# A minibinder against a UPF0301 protein

A histidine, able both to hydrogen-bond and to offer a flat ring for packing, sits among hydrophobic strand residues on UPF0301 protein CL571_03565 from Alphaproteobacteria. A 93-residue minibinder was modelled against this site. All structures and binding effects here were inferred by computation, not observed.

Target: MKGYYLKGNIICALPQLKDIFFSRSIIYITHHNKDGAVGIVLNYKIMNIKGAELFKKLHIQDVKSQVEKEFPFHIGGPLNQNNGFILHSNDYKSEFTLKVTNKVKLTCSTDIISDIAKNKGPKKFFISLGYSGWGPGQLEEEIKNNSWINIKEELDLLFDIDSEKKWSKAIKKTGIDFTKFSSFSGNA

Starting binder: GLSEESEAAIAAVVALVIKLREILEAARNTKGKAEVRFPLENTKYEVIVEIEKKGDVAYLRIYLRNLETGKRKLIVTATLDVKKGEMEQIPEN

Predicted structure:
């Protein structure tokens, strides 16, 4: 079972995936063991919020900058969308955090937003609501059945590439020619 | 569709991130062993975090407990660096 777990990997939906919610999704896996997996969808942007509005909603004091910046918010999955999760780069020292990999950490604390408002935040971050889950063996079976293809951690896919371009760029990195998937090309 | 237990196990993993401040405080305040429990809202389950501190590292064993049967299942093992406040999942033995 060791070596089959995909923590820190990115998975890309292939056209065979029948689940409508995850069609053309790209997901960062934050937890994977014998009892299941957890991931955050990277390409489902729902809105931009101006810093002024965000900092006001969170009652942030001593705002130094970022008030005109647009902060993109994403849906991380269908589960528990009332909770926010922030993936961030390792240059930022959080008071408490979950280490996913040596380069990427995860927090639900709004303290990171306060630090961003004070120009003390991480260089890179990704804000999402909710998460995606797989039961025991489920992700492994879905990979085996070609519902997903995995790639190693890619910070630009997490943090830099526009959400609408993430899936196509990830697929190109795999070398798969998706024009050969008849069900995908036949939907026009 | 996931079973109730599988959904609860996934929710428990996510709850560790949400409850990390409380877990860290418990680990910092013990000289050896501690425990944090919290219910998973809208389920028949609770999460039990068993903490064993060795120097600046706390070893965590996280269980999902069925409140109706009392049975529990180990779902995560992790380390927590009590100085940095950094939790990392580790492979089960």
């Amino acid at each position: 079972m060791k070596g089959y777990y995909l923590k820190g990997n990115i998975i890309c939906a292939l056209p065979q995936l029948k689940d409508i919610f995850f069609s053309r999704s790209i997901i960062y896996i934050t937890h994977h063991n014998k009892d299941g997996a957890v991931g955050i969808v990277l390409n489902y942007k729902i809105m931009n919020i101006k810093g002024a509005e965000l900092f006001k909603k969170l009652h942030i004091q001593d705002v130094k900058s970022q008030v005109e910046k647009e902060f993109p918010f994403h849906i991380g999955g269908p589960l528990n969308q009332n909770n926010g999760f922030i993936l961030h780069s390792n240059d930022y020292k959080s008071e408490f955090t979950l280490k996913v990999t040596n380069k990427v950490k995860l927090t639900c604390s709004t303290d990171i937003i306060s630090d961003i408002a004070k120009n003390k935040g991480p260089k890179k971050f990704f804000i999402s609501l909710g998460y995606s889950g797989w039961g025991p063996g489920q992700l492994e079976e879905e990979i085996k059945n070609n519902s997903w293809i995995n790639i190693k951690e890619e910070l630009d896919l997490l943090f830099d590439i526009d959400s609408e371009k993430k899936w196509s760029k990830a697929i190109k990195k795999t070398g798969i020619d998706f024009t050969k998937f008849s069900s995908f090309s036949g939907n026009a | 569709g996931l079973s109730e237990e599988s959904e609860a196990a996934i929710a428990a993993v996510v709850a560790l991130v949400i409850k990390l401040r409380e877990i860290l405080e418990a680990a910092r305040n013990t000289k050896g062993k501690a425990e944090v429990r919290f219910p998973l809202e809208n389920t028949k389950y609770e999460v039990i975090v068993e903490i064993e501190k060795k120097g600046d590292v706390a070893y965590l064993r996280i269980y999902l407990r069925n409140l109706e049967t009392g049975k529990r299942k180990l779902i995560v093992t992790a380390t927590l660096d009590v100085k940095k406040g950094e939790m990392e999942q580790i492979p089960e033995n």

The binder's first helix lay across the target's His31, Val38, Phe85 and Tyr131, while its fifth strand paired with the target's backbone at Thr97 and Lys99. Each round altered the parent, meaning the best design so far.

## Round 1: Arg21

Changing arginine 21 to asparagine sharply decreased predicted affinity. From the binder's helix, the arginine had formed salt bridges with the target's Glu95 and Asp111 and leaned on Phe96. Asparagine, short and neutral, probably could not reach these partners, and the variant had no reliable placement.

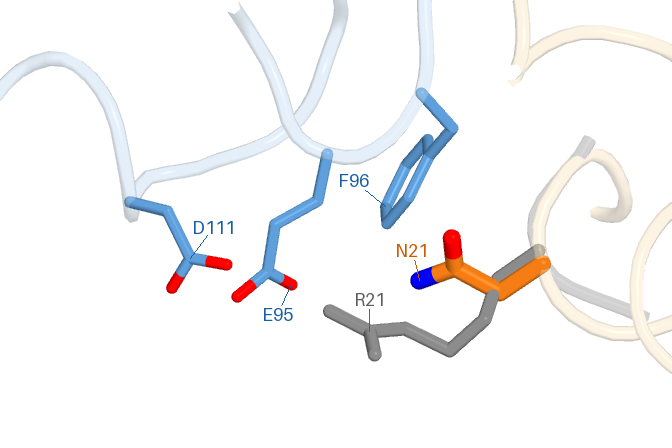
Arginine 21 (gray) to asparagine (orange), with target Glu95, Phe96 and Asp111 in blue. Throughout, dashed lines are the polar contacts of just the one model drawn; the discussion ignores those that don't recur across predictions.

## Round 2: Val14 and Met87

For valine 14 to phenylalanine with methionine 87 to asparagine, the prediction was greatly weakened binding. Val14 had nestled against the target's Val38, Phe85 and Tyr131, and Met87, on the paired strand, against its Leu98. No convincing complex emerged, perhaps because the ring crowded the helix or the amide suited leucine poorly.

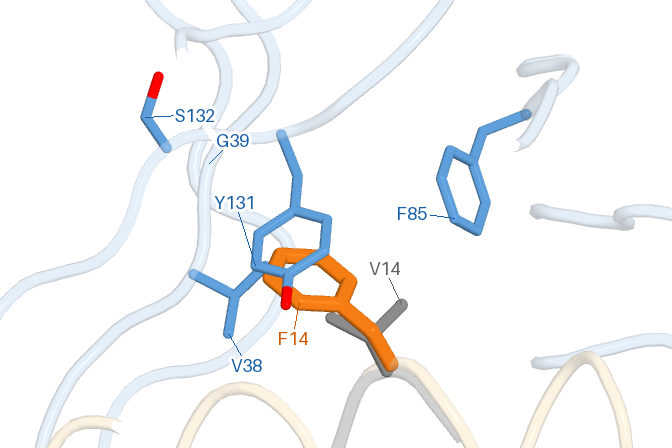
Valine 14 to phenylalanine, with target Val38, Phe85 and Tyr131.

## Round 3: Leu2

Versus the parent, leucine 2 to alanine was predicted to bind about equally well. This loop residue had only grazed the target's Gly133, Trp134, Gly135 and Gln138, so alanine's lack of lasting contact apparently cost little. The parent was retained.

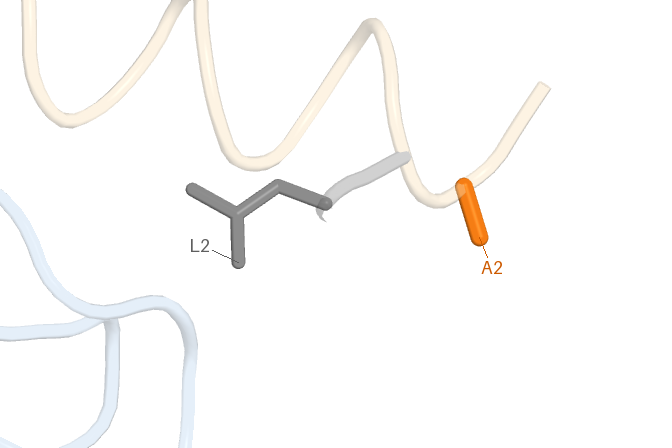
Leucine 2 to alanine, with no target residue near enough to draw.

## Round 4: Glu88

Much weaker binding was computed for glutamate 88 to aspartate. On the fifth strand, Glu88 had lain along the target's Lys99 and formed a salt bridge with it. Aspartate kept the charge, yet the binder's position became uncertain, suggesting that glutamate's reach or greater tolerance of strand geometry mattered.

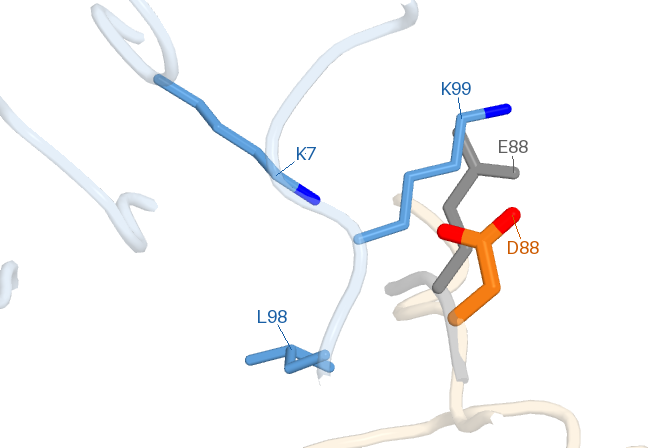
Glutamate 88 to aspartate, with target Lys7, Leu98 and Lys99.

## Round 5: Val76

Changing valine 76 to proline lowered predicted affinity steeply. Val76 had merely brushed the target's His31 and Asn33, which hardly explained the loss of a dependable binding mode. Proline lacks a backbone amide hydrogen and may have distorted the fourth strand, where neighbouring Ile75 hydrogen-bonded to target Asn33.

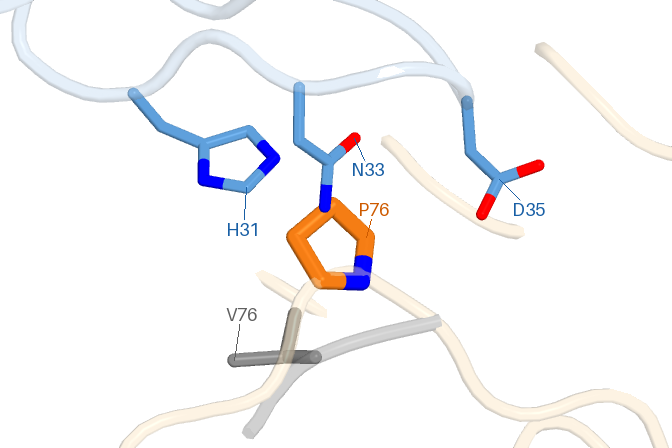
Valine 76 to proline, with target His31, Asn33 and Asp35.

## Round 6: Leu2, Val13 and Leu74

For leucine 2 to serine, valine 13 to threonine and leucine 74 to asparagine, the prediction was severely weakened binding, without a settled pose. Both leucines had been marginal to the interface, whereas Val13 had pressed against the target's His31 and Val38. Burying a hydroxyl there may have been costly, although the replacements were not separated.

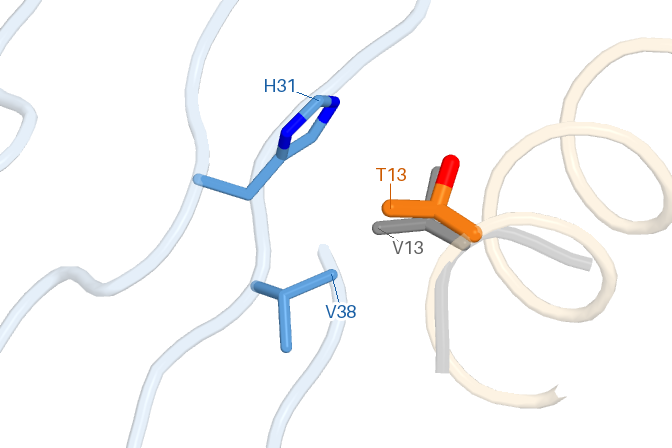
Valine 13 to threonine, with target His31 and Val38.

## Round 7: Arg21

Versus the parent, still the starting design, arginine 21 to leucine was predicted to bind far worse. Leucine could in principle pack against the target's Phe96 but could not pair with Glu95 or Asp111, and no trustworthy pose resulted. Together with the asparagine result, this suggested a need for length, positive charge or both.

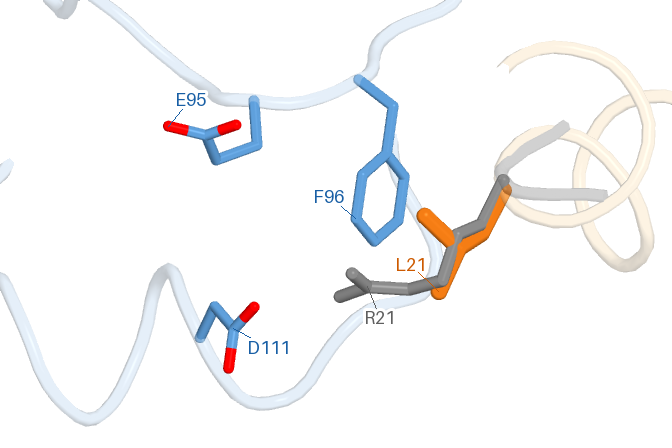
Arginine 21 to leucine, with target Glu95, Phe96 and Asp111.

## Round 8: Gln89

Much tighter binding was computed for glutamine 89 to phenylalanine. On the fifth strand, glutamine had touched and hydrogen-bonded to the target's His31. Phenylalanine gave up that bond but lay against both His31 and Leu98, probably burying more nonpolar surface.

Elsewhere, the binder's Arg28 gained a salt bridge to target Glu95, Val76 settled against target His31, and Gly85 added a backbone hydrogen bond to target Phe96, while Val17 left target Thr107. This variant became the parent.

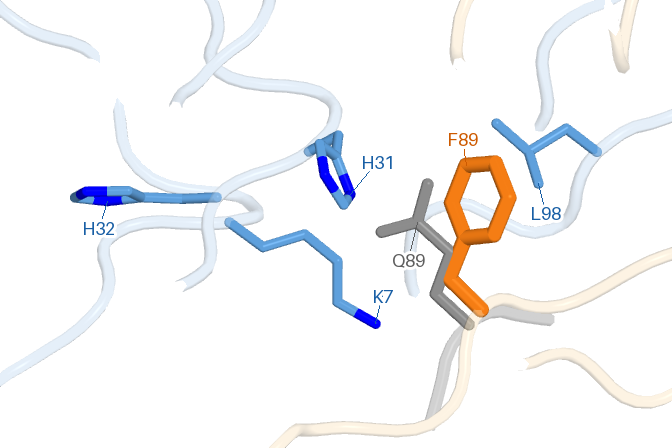
Glutamine 89 to phenylalanine, with target Lys7, His31, His32 and Leu98.

## Round 9: Arg21 and Met87

With arginine 21 to phenylalanine and methionine 87 to tryptophan, predicted affinity fell sharply. In this parent, Arg21 rested on the target's Phe96, while Met87 paired with its Thr97 and Lys99 backbone and covered Leu98. Either rigid aromatic group may have fitted badly where a flexible chain had been, and the complex could not be modelled confidently.

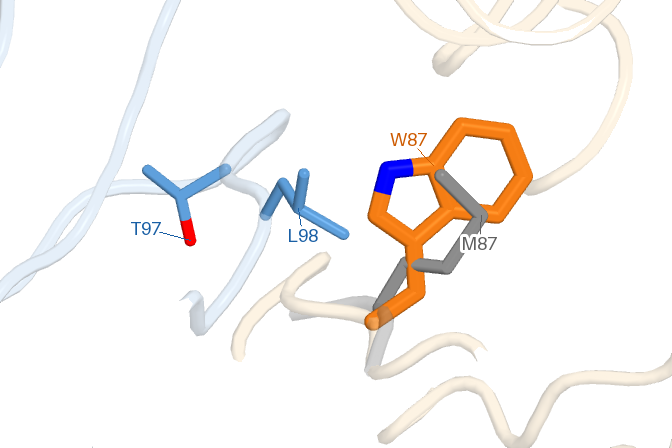
Methionine 87 to tryptophan, with target Thr97 and Leu98.

## Round 10: Leu67 and Phe89

For leucine 67 to arginine with phenylalanine 89 to tyrosine, the prediction was weakened binding. Loop position 67 made no persistent target contact in either form, and tyrosine still met the target's His31 and Leu98. The contacts thus left the decline unexplained, though the added hydroxyl or an indirect effect of arginine could have contributed.

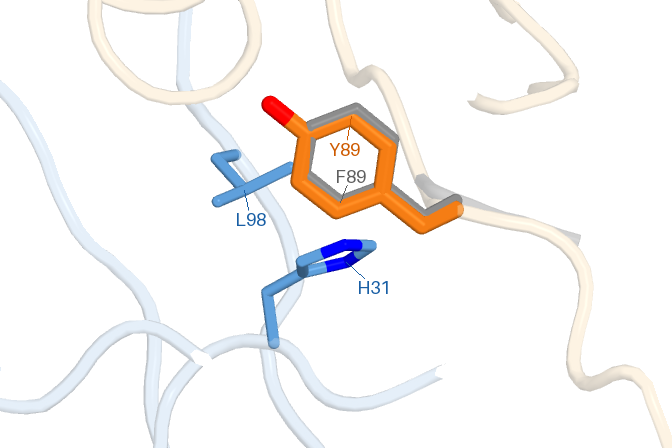
Phenylalanine 89 to tyrosine, with target His31 and Leu98.

## Round 11: Val17 and Asn93

Versus the parent, valine 17 to tyrosine with asparagine 93 to leucine was expected to bind far worse. On the helix, Val17 had fitted against the target's Leu98 and Cys108. Tyrosine kept these, reached Phe85 and Leu106, and hydrogen-bonded to Thr30.

The binder's Glu88 and Phe89 also engaged target Lys7, but its tail lost contact with target Met1 at position 93 and Asn33 at position 92. Strain from the larger ring, or the loosened tail, may have outweighed the added contacts.

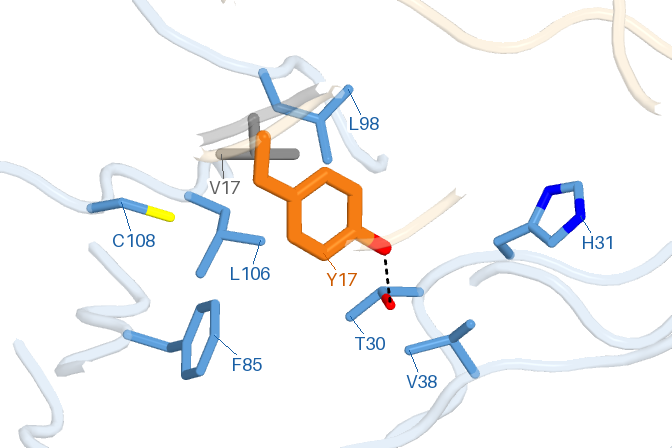
Valine 17 to tyrosine, with target Thr30, Phe85, Leu98, Leu106 and Cys108.

## Round 12: Ile10, Ala11 and Phe89

Isoleucine 10 to tyrosine, alanine 11 to tyrosine and phenylalanine 89 to histidine together gave much weaker computed binding and no well-defined complex. Ile10 had lain on the target's Tyr131, Gly133 and Trp134, with Ala11 skimming Tyr131. The tyrosines may have overfilled that space, or the more polar histidine may have suited target His31 and Leu98 less well.

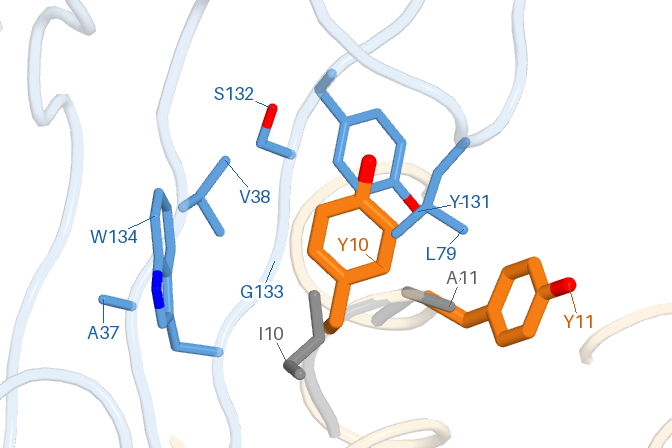
Isoleucine 10 and alanine 11 to tyrosine, with target Leu79, Tyr131, Gly133 and Trp134.

## Round 13: Ile10 and Glu92

With isoleucine 10 to valine and glutamate 92 to aspartate, predicted affinity increased. Valine kept the target's Tyr131 but drew back from Gly133 and Trp134. In the binder's tail, aspartate preserved contact with target Asn33 and added a hydrogen bond to the Lys34 backbone. That bond plausibly helped, although neither replacement was tested alone. Both were carried forward.

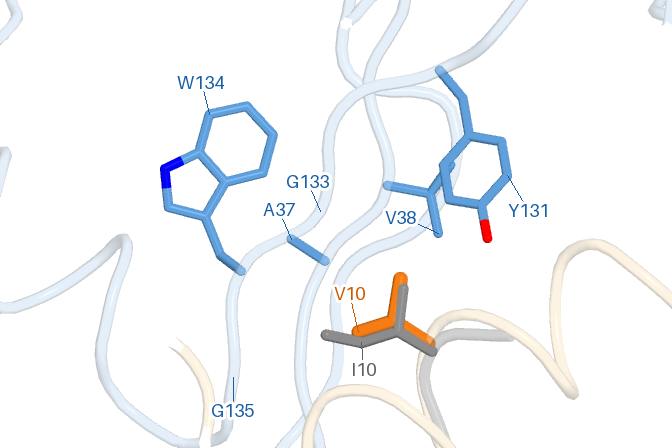
Isoleucine 10 to valine, with target Val38, Tyr131, Gly133 and Trp134.

## Round 14: Gly85

Glycine 85 to serine gave far weaker computed binding. On the fifth strand, glycine had paired with the backbone of target Phe96 and Thr97. Serine kept the Thr97 bond but exchanged Phe96 for the Glu95 backbone.

The binder's Val10 and Val17 lost target Tyr131 and Cys108 respectively, Leu2 slid from target Trp134 to Gly135, and Glu86 gained target Thr97. Adding a side chain here seemed to shift the whole binder.

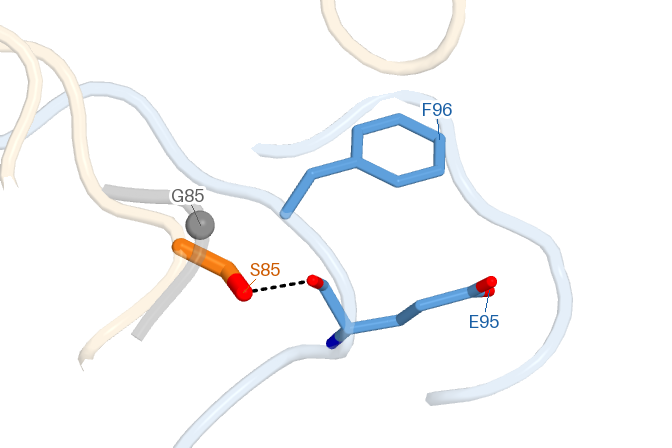
Glycine 85 to serine, with target Glu95 and Phe96.

## Round 15: Leu2, Ser6 and Ile90

For leucine 2 to methionine, serine 6 to alanine and isoleucine 90 to leucine, the prediction was improved binding. Where Leu2 had rested on the target's Trp134, methionine stretched across Gly133, Trp134 and Gly135. Position 6 still only skirted target Gly135 and Pro136, position 90 remained without a steady partner, and Ile18 lost target Cys108.

Methionine's reach or alanine's preference for helices might explain the gain, but neither was isolated. All three replacements were kept.

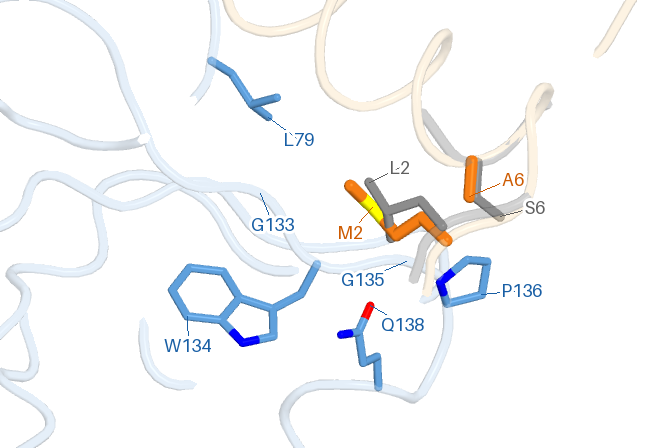
Leucine 2 to methionine and serine 6 to alanine, with target Gly133, Trp134, Gly135 and Pro136.

## What this target wants

The best design came from round 15 and was predicted to bind far better than the start. It carried Met2, Ala6, Val10, Phe89, Leu90 and Asp92.

Final binder: GMSEEAEAAVAAVVALVIKLREILEAARNTKGKAEVRFPLENTKYEVIVEIEKKGDVAYLRIYLRNLETGKRKLIVTATLDVKKGEMEFLPDN

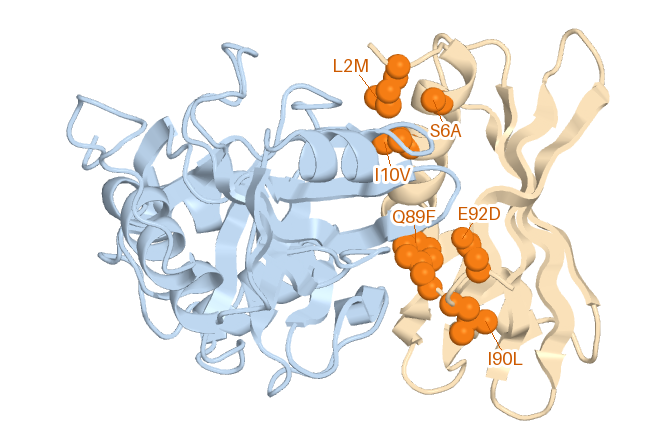
The final complex, with the target pale blue, the binder pale orange and the changed side chains as orange spheres.

The predictions favored a helix with compact hydrophobic side chains: valines at 10, 13, 14 and 17, facing the target's Tyr131, Val38, Phe85 and Leu98. Further along, they favored arginines at 21 and 28, beside target Phe96 and Glu95. On the paired strand, they preferred glycine at 85, methionine at 87, glutamate at 88 against target Lys99 and, as the clearest single gain, phenylalanine at 89 over target His31 and Leu98. Methionine at 2 and aspartate at 92 appeared useful at the edges, though only in combinations.

They disfavored shortening the binder's Arg21 or Glu88, serine at 85 and proline at 76. Less certainly, because these replacements came in groups, they also argued against bulky aromatics on the helix face and polar groups at hydrophobic contacts.